# Reading a Nanobody Interface, Change by Change

The target is the periplasmic component of an ABC-type molybdate transport system from Candidatus Regiella insecticola: MFSMKGKGMKYPWAKWILGIALAYAWGVPAIAEGKITVFAAVSLTNALKDISKQYQMETQIEVVVLYDSSFKLAKKIAEEETLADLFISADQQSMDYLAEKESIIAASRYTLLSNELVLVAPIDNNIYNVAIDKQTNWKNLLDGGLLALGDFDHVPAGIYAKQALEYWEAWPMLEQKIVRTNNVRATLALVELAKVPLGIVYGSDAITTDRVRVVGVFPDQSHKPIEYPMAIINGHDNPNVNAFYAYLKSPTASTIFKNNGFSVVKK

The starting binder is a nanobody, numbered sequentially rather than by an antibody scheme: QLQLVESGGGLVQAGGSLRLSCTASGSAFAAGWFRQGPGKEREFVAYIIWFYGLTYYADSVKGRFTISRDNAKNTLYLQMNSLKSEDTAVYYCAAALDSNPEEWDVWGKGTRVTVSS

Predicted starting complex, target first:
């Protein structure tokens, strides 16, 4: 009965052949899904697109990434049945939430990346090299304009920006001169369009466009660490997920992350 | 471990020019030059944030010195023009592995610059 491939079997892609029935009986490879589902912070979009493409070319395993804010993704993982195998967060707080909900394999929690908090100006602006310290003349740099940053009550990049400006004792002067945005890419967009003379974003955001210039870097000591932890979701530590998790730490992935403006954390 | 090797030091007359080089065995967040004159503490000269190309200078050298880097050669440069006797020092290359500007993690052995009047 060679037509067993034509009858109710769920192998529609197998129409060319034939000895396939024996292959199926032999440990039914269930084409195990060569699919890995990653929930990742939106700031990782460009890097993970490149990494996923490279990994799929090398291994033939598909990597599907769902992007949103880390907070929303963490809540979804903790409160819903999701397909997420791996979570990569833009902050430790979202990962702490999942750890508290016992949603991750605790031993798999690993701080993969860091980032810089940077000051950006429109590319056509005359601001170039700002020394960010206690003597920075913010009033002169703004020249009557506003400073764009993420909402410092809710947006991680805006929270870091407030910390940094407080560290340098600039916050009281700047507090009333801020445009608050819903996310860091919205901040970047205001600077790209020259709607503000300055904005504060991540280094990884700044390099996605040639319409802004990085004019200063906020020193690490001026804000809490900007860290991107990853972890395997509880019950999802199968061989394919473990291999991709290891790949994210590889020299190849590190190069792609660095080319996208991230720093690779070394233990 | 990242290693830094300086070269290009020597004797030069006041008003002259000299170019220092520093070859790195790996990558860093920032790289810079420091100097120590006779009987003085080591002082900052210039640094560059490698990825962004942002440069910073001590007031005493602004307009006379230029820091630059060559990504392909992993090499940091210091072009020193209009040299003064006060520029006489051992010049050290340094690298920072993160964005903390007061933490220079790796140091070269130094190269001597002598500016004669």
């Amino acid at each position: 009965m060679f037509s067993m491939k034509g009858k109710g079997m769920k192998y529609p892609w197998a129409k060319w052949i034939l000895g396939i029935a024996l292959a199926y009986a032999w440990g039914v490879p269930a084409i195990a899904e060569g699919k890995i589902t990653v929930f990742a912070a939106v700031s990782l979009t460009n890097a993970l697109k490149d990494i996923s493409k490279q990994y799929q070319m090398e291994t033939q395993i598909e990597v599907v990434v769902l992007y949103d804010s880390s907070f929303k993704l963490a809540k979804k993982i903790a409160e819903e049945e999701t397909l997420a195998d791996l979570f990569i967060s833009a902050d430790q707080q979202s990962m702490d939430y999942l750890a508290e909900k016992e949603s991750i394999i605790a031993a798999s929690r690993y701080t993969l990346l860091s980032n810089e908090l940077v000051l950006v100006a429109p590319i056509d602006n005359n601001i170039y090299n700002v020394a960010i310290d206690k003597q920075t003349n913010w009033k002169n740099l703004l020249d009557g304009g506003l400073l764009a940053l993420g909402d410092f009550d809710h947006v991680p990049a805006g929270i870091y920006a407030k910390q940094a400006l407080e560290y340098w004792e600039a916050w009281p002067m700047l507090e009333q001169k801020i445009v608050r945005t819903n996310n860091v890419r919205a901040t970047l967009a205001l600077v790209e369009l020259a709607k503000v003379p300055l904005g504060i974003v991540y280094g990884s955001d700044a390099i996605t466009t040639d319409r802004v210039r990085v004019v200063g870097v906020f020193p690490d000591q001026s804000h809490k660490p900007i860290e991107y932890p990853m972890a395997i979701i509880n019950g999802h530590d199968n061989p394919n997920v473990n291999a991709f998790y290891a790949y994210l730490k590889s020299p190849t992935a590190s190069t792609i992350f660095k080319n996208n403006g991230f720093s690779v954390v070394k233990k | 471990q990242l290693q830094l090797v300086e070269s290009g030091g020597g004797l030069v007359q006041a008003g002259g020019s000299l170019r220092l080089s520093c070859t790195a065995s790996g990558s860093a967040f920032a790289a810079g030059w420091f100097r120590q004159g006779p009987g003085k503490e080591r002082e900052f000269v210039a640094y560059i944030i490698w990825f962004y190309g942002l440069t910073y200078y001590a007031d005493s050298v602004k307009g006379r010195f230029t820091i630059s880097r060559d990504n392909a050669k992993n090499t940091l440069y210091l072009q020193m023009n209009s040299l003064k006797s006060e520029d006489t020092a051992v010049y050290y290359c340094a690298a920072a592995l993160d964005s903390n500007p007061e933490e220079w993690d790796v140091w070269g052995k130094g190269t001597r610059v002598t500016v004669s009047s």

The target site includes a largely hydrophobic strand, V214 to V217, with V118, the N129 to A131 loop and the acidic E116 and D220 nearby. All structures and binding outcomes here are computed, not measured. Each variant is built on and compared with the template, the best design so far.

## Y56M/P101S

Q: Binder Y56 hydrogen-bonds to the target's V130 backbone, and binder P101 rests on target P219. Should we expect Y56M/P101S to boost binding?

A: No, expect a steep decline. The model cannot place this variant reliably. Losing either tyrosine's hydrogen bond or proline's rigidity could be responsible.

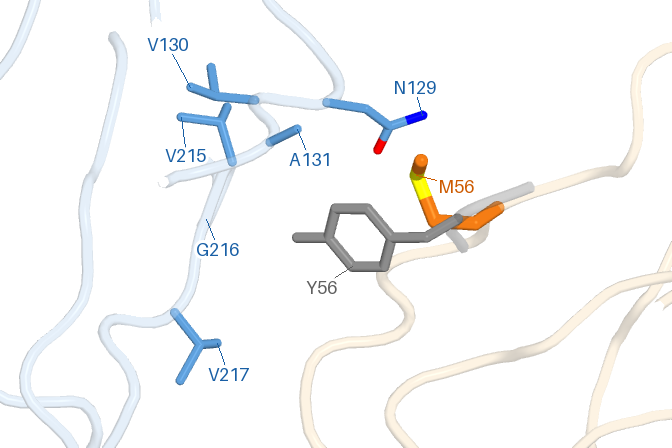
Y56M near target N129, V130 and A131, with the old side chain gray, the new orange and the target blue. The close-ups each come from a single predicted structure, whose polar contacts are dashed; the description keeps to bonds found in a majority of the models.

## I49M

Q: Binder I49 lies against target V217. After I49M, does the nanobody bind more or less avidly?

A: Far less avidly, the model predicts, and no dependable binding position emerges. Both side chains are hydrophobic, so isoleucine's compact, branched shape probably matters.

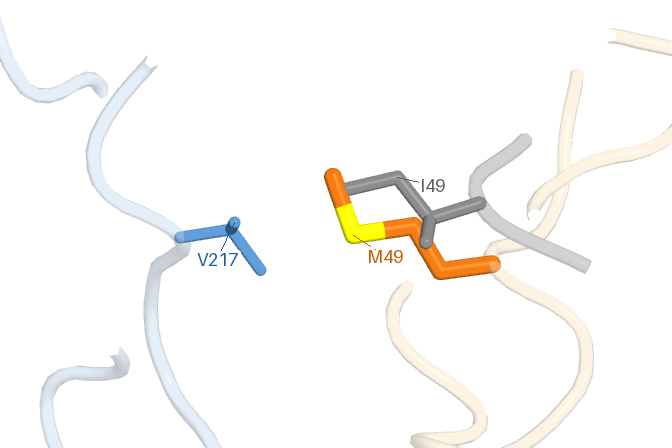
I49M beside target V217.

## F51R/D98S

Q: Binder F51 touches target I207 and G261, while binder D98 sits near the target's similarly charged D220. How should F51R/D98S rank against the template?

A: Above it in predicted binding, so it becomes the template. R51 forms a salt bridge with target E116, touches G261 and hydrogen-bonds to the F262 backbone; S98 only grazes D220. Binder F29 and Y56 also gain contact with target V217 and N129, respectively. Charge pairing and relief of repulsion may both contribute.

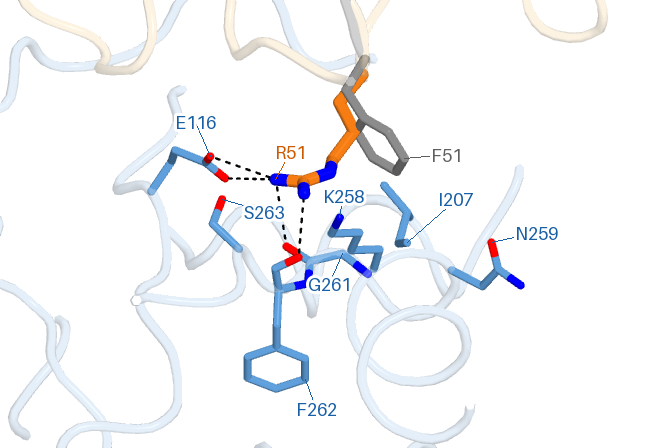
F51R among target E116, I207, G261 and F262.

## F29I

Q: Binder F29 leans on target E116 and V217. Is F29I a help, a hindrance or neither?

A: A predicted hindrance. I29 makes no lasting target contact, perhaps because it lacks the ring's reach.

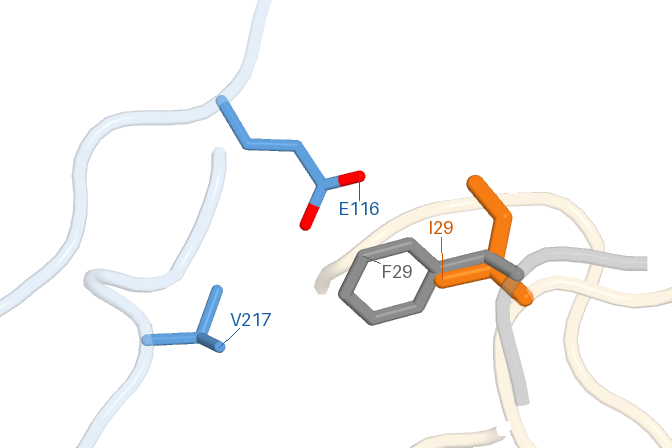
F29I near target E116 and V217.

## F29N/R51Q

Q: Binder F29 touches target E116 and V217; binder R51 pairs with E116 and contacts G261 and F262. Should we expect F29N/R51Q to boost binding?

A: No, expect a large decline. N29 loses steady contact. Q51 hydrogen-bonds to the target backbone at K258 and G261 but forms no salt bridge. Binder S99 trades its bond to the D220 backbone for one to E116. The new bonds apparently cannot cover the combined losses.

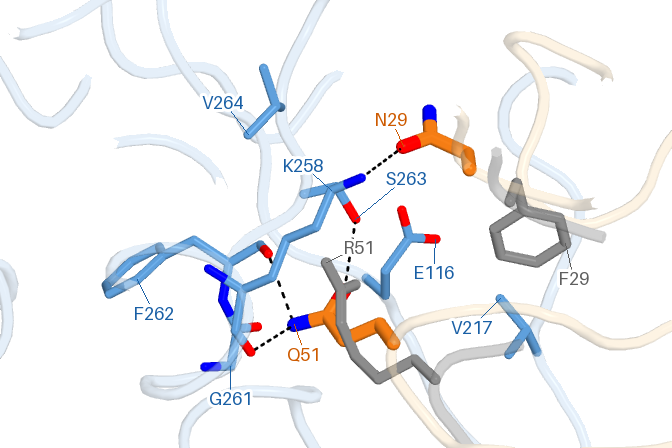
F29N/R51Q with target E116, V217, K258 and G261.

## R51G/Y52F

Q: Binder R51 and Y52 both engage target E116, and Y52 also nestles against V118, G203, I207, V214 and V217. After R51G/Y52F, is binding more or less avid?

A: Less avid, by prediction. G51 has no steady contact, while F52 keeps most of the packing without the hydrogen bond. Losing both polar links to E116 probably outweighs a new bond from binder N100 to the target's Q221 backbone.

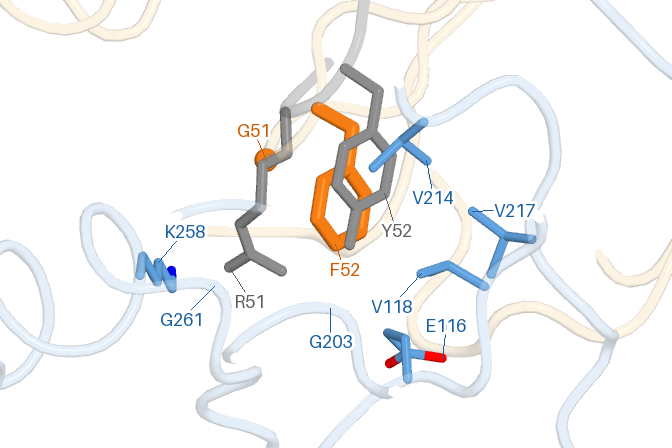
R51G/Y52F with target E116, V118, V214 and G261.

## A31L/S99Y

Q: Binder A31 has no regular target contact, and binder S99 hydrogen-bonds to target D220. Where should A31L/S99Y rank?

A: Above the template in computed binding, and both changes carry forward. Y99 lies along target V217, F218 and P219 while its backbone bonds to D220. Binder Y52 and Y56 add packing against target E116 and V130, respectively. The broader contact is a plausible cause, though L31, still without a steady target partner, could act indirectly.

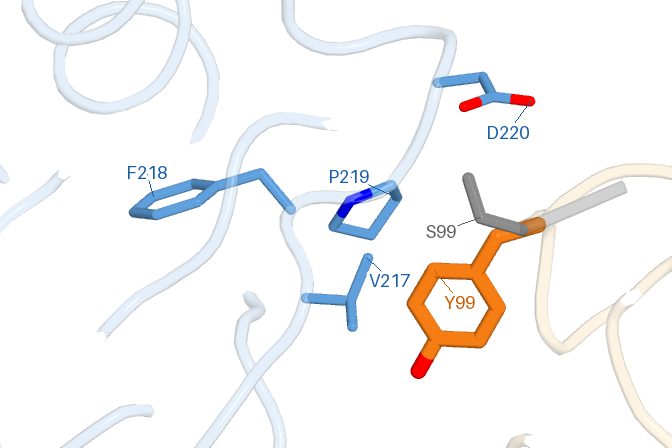
S99Y alongside target V217, F218, P219 and D220.

## F29W

Q: In this template, binder F29 touches target V217. What is your verdict on F29W: help, hindrance or neither?

A: A hindrance, the model says. W29 reaches both V217 and E116, so the contacts do not explain the decline. The larger ring may fit less comfortably.

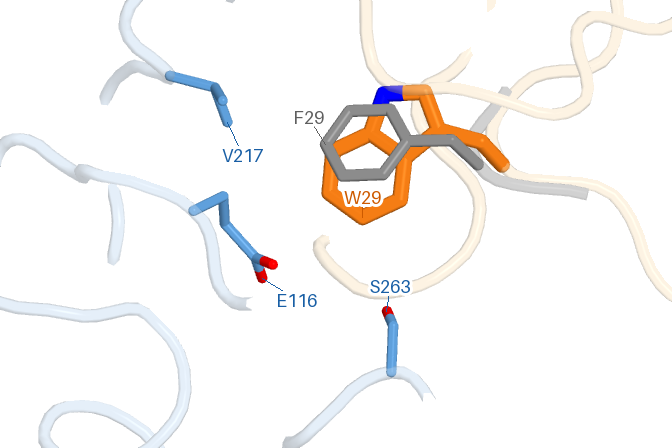
F29W near target E116, V217 and S263.

## Y52V/Y56F

Q: Binder Y52 bonds to target E116 amid V118, V214 and V217. Binder Y56 covers target N129 to A131 and bonds to the V130 backbone. Should we expect Y52V/Y56F to boost binding?

A: No, expect a sharp drop, with no trustworthy model of the complex. Both hydroxyls and one ring disappear, and any of these losses could matter.

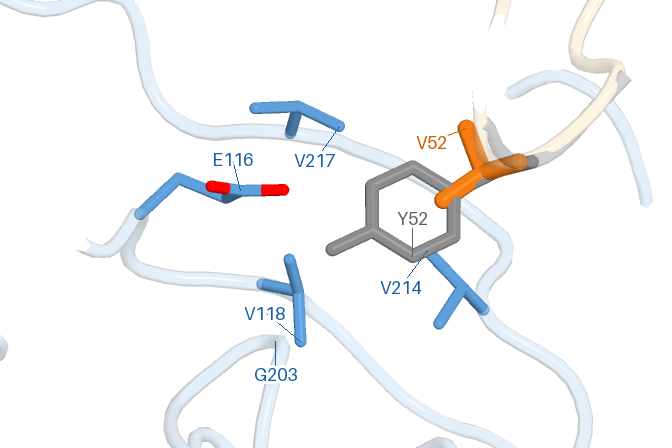
Y52V, laid onto the template's pose, among target E116, V118, V214 and V217.

## Y52R/Y56N

Q: Take the same binder tyrosines, Y52 at target E116 and the valines, Y56 on the V130 loop. After Y52R/Y56N, is binding more or less avid?

A: Much less avid in the prediction, and again the binder cannot be placed with confidence. Arginine could in principle pair with E116, but these polar replacements probably lack the packing that the rings supply.

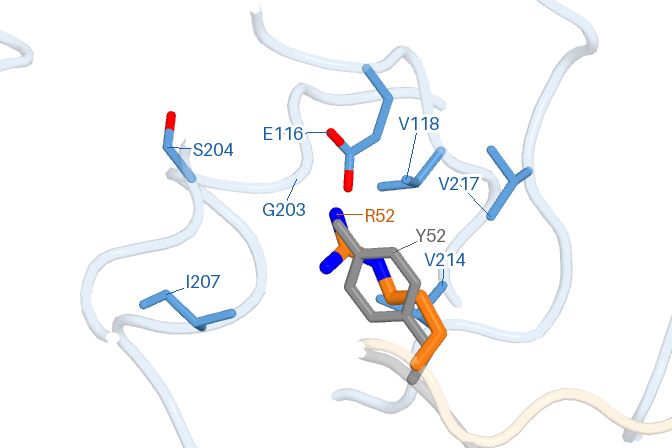
Y52R, laid onto the template's pose, near target E116, V118, I207 and V214.

## F29W/Y99S

Q: Binder F29 meets target V217, and binder Y99 spans V217 to D220. How should F29W/Y99S rank?

A: Below the template in predicted binding. W29 touches V217 and hydrogen-bonds to target E116. S99 bonds to D220 but gives up the ring's packing, and binder Y56 stops packing against target V130. Since F29W alone also ranks lower, the cost of Y99S is unclear.

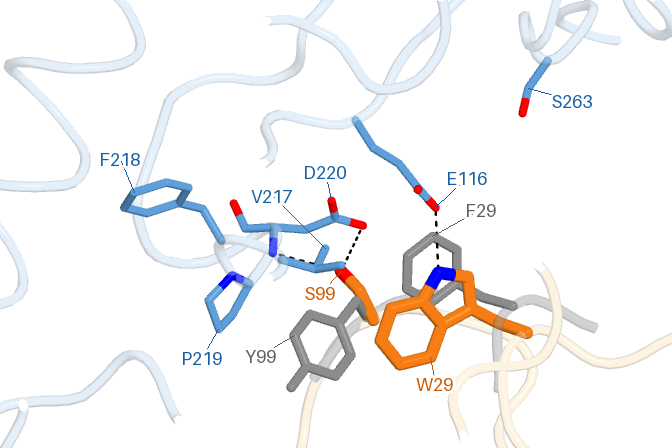
F29W/Y99S with target E116 and V217 through D220.

## Y56S

Q: Binder Y56 lies across target N129, V130 and A131, bonding to the V130 backbone. Is Y56S a help, a hindrance or neither?

A: A computed hindrance. S56 keeps no steady hold on the target. Serine has a hydroxyl too, but is probably too short to deliver it to the loop.

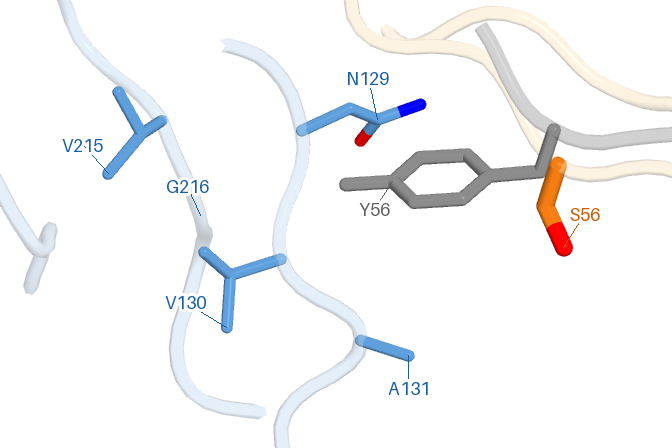
Y56S beside target N129, V130 and A131.

## R51K/L54F

Q: Binder R51 engages target E116 and G261, while binder L54 fits against target N129 and V214 to G216. Should we expect R51K/L54F to boost binding?

A: No, expect a large decline. K51 preserves arginine's contacts, but F54 loses V214. Binder F29 also loses target V217, and binder Y56 loses V130. The bulkier F54 may unsettle its neighbors, although neither change is tested alone.

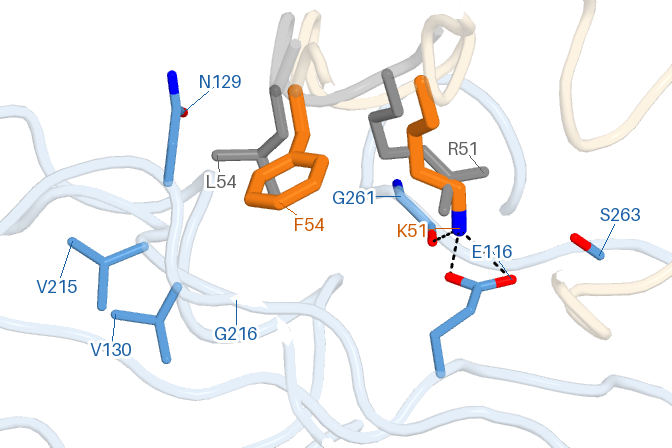
R51K/L54F with target E116, N129, V215 and G261.

## Y52F/Y99K

Q: Binder Y52 hydrogen-bonds to target E116, and binder Y99 covers target V217 to P219. After Y52F/Y99K, is binding more or less avid?

A: Far less avid, as modelled. F52 keeps its packing but loses the hydrogen bond. K99 retains the backbone bonds to target D220, yet now lies against N115, E116 and D220. A positive charge near these acids apparently cannot offset the missing hydroxyl and ring.

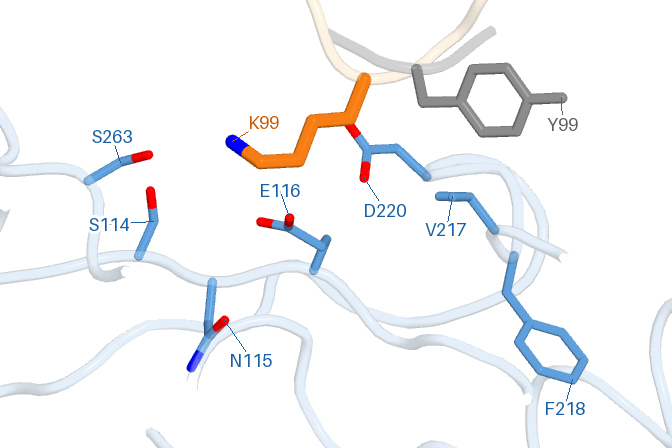
Y99K near target N115, E116, V217 and D220.

## E103R

Q: Binder E103 has no persistent contact with the target. Where should E103R rank?

A: Above the template in predicted binding, so the change is kept. R103 has no persistent contact either, leaving the gain unexplained by contacts. Longer-range attraction to the site's acids is one possibility.

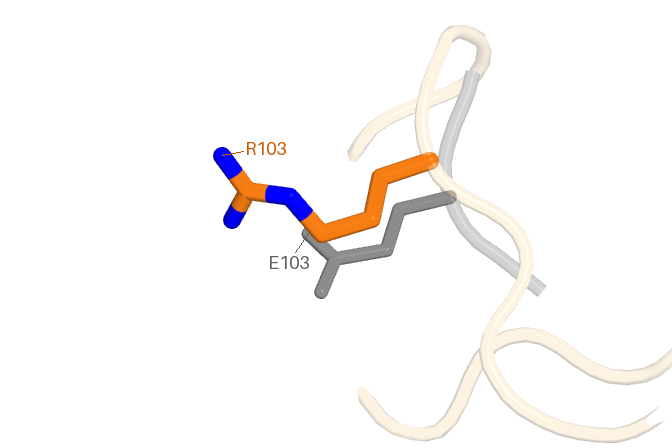
E103R, with no target residue close enough to draw.

## What the target wants

The best design carries A31L/F51R/D98S/S99Y/E103R. Its interface is confidently modelled, and its predicted binding ranks far above the start.

Its sequence is: QLQLVESGGGLVQAGGSLRLSCTASGSAFALGWFRQGPGKEREFVAYIIWRYGLTYYADSVKGRFTISRDNAKNTLYLQMNSLKSEDTAVYYCAAALSYNPERWDVWGKGTRVTVSS

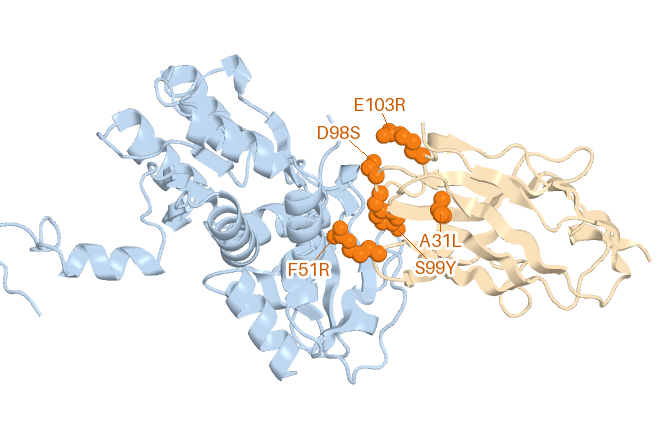
The final complex, target pale blue and binder pale orange, with side chains that differ from the start as orange spheres.

The predictions favor tyrosines at binder positions 52, 56 and 99. Y52 sits among the target's valines and bonds to E116, Y56 holds the V130 loop, and Y99 covers V217 to P219. Around them, binder F29, I49 and L54 supply hydrophobic contact where size and shape seem to matter.

They also favor accommodating the target's acids, with binder arginine at 51 facing E116, neutral serine at 98 beside D220, and arginine over glutamate at 103, outside direct contact. Several of these preferences rest on paired changes, so individual credit remains uncertain.

By these predictions, avoid shrinking the tyrosines, removing their hydroxyls or giving up the salt bridge. Be wary, too, of swapping one hydrophobic side chain for another, since even I49M carries a large computed cost.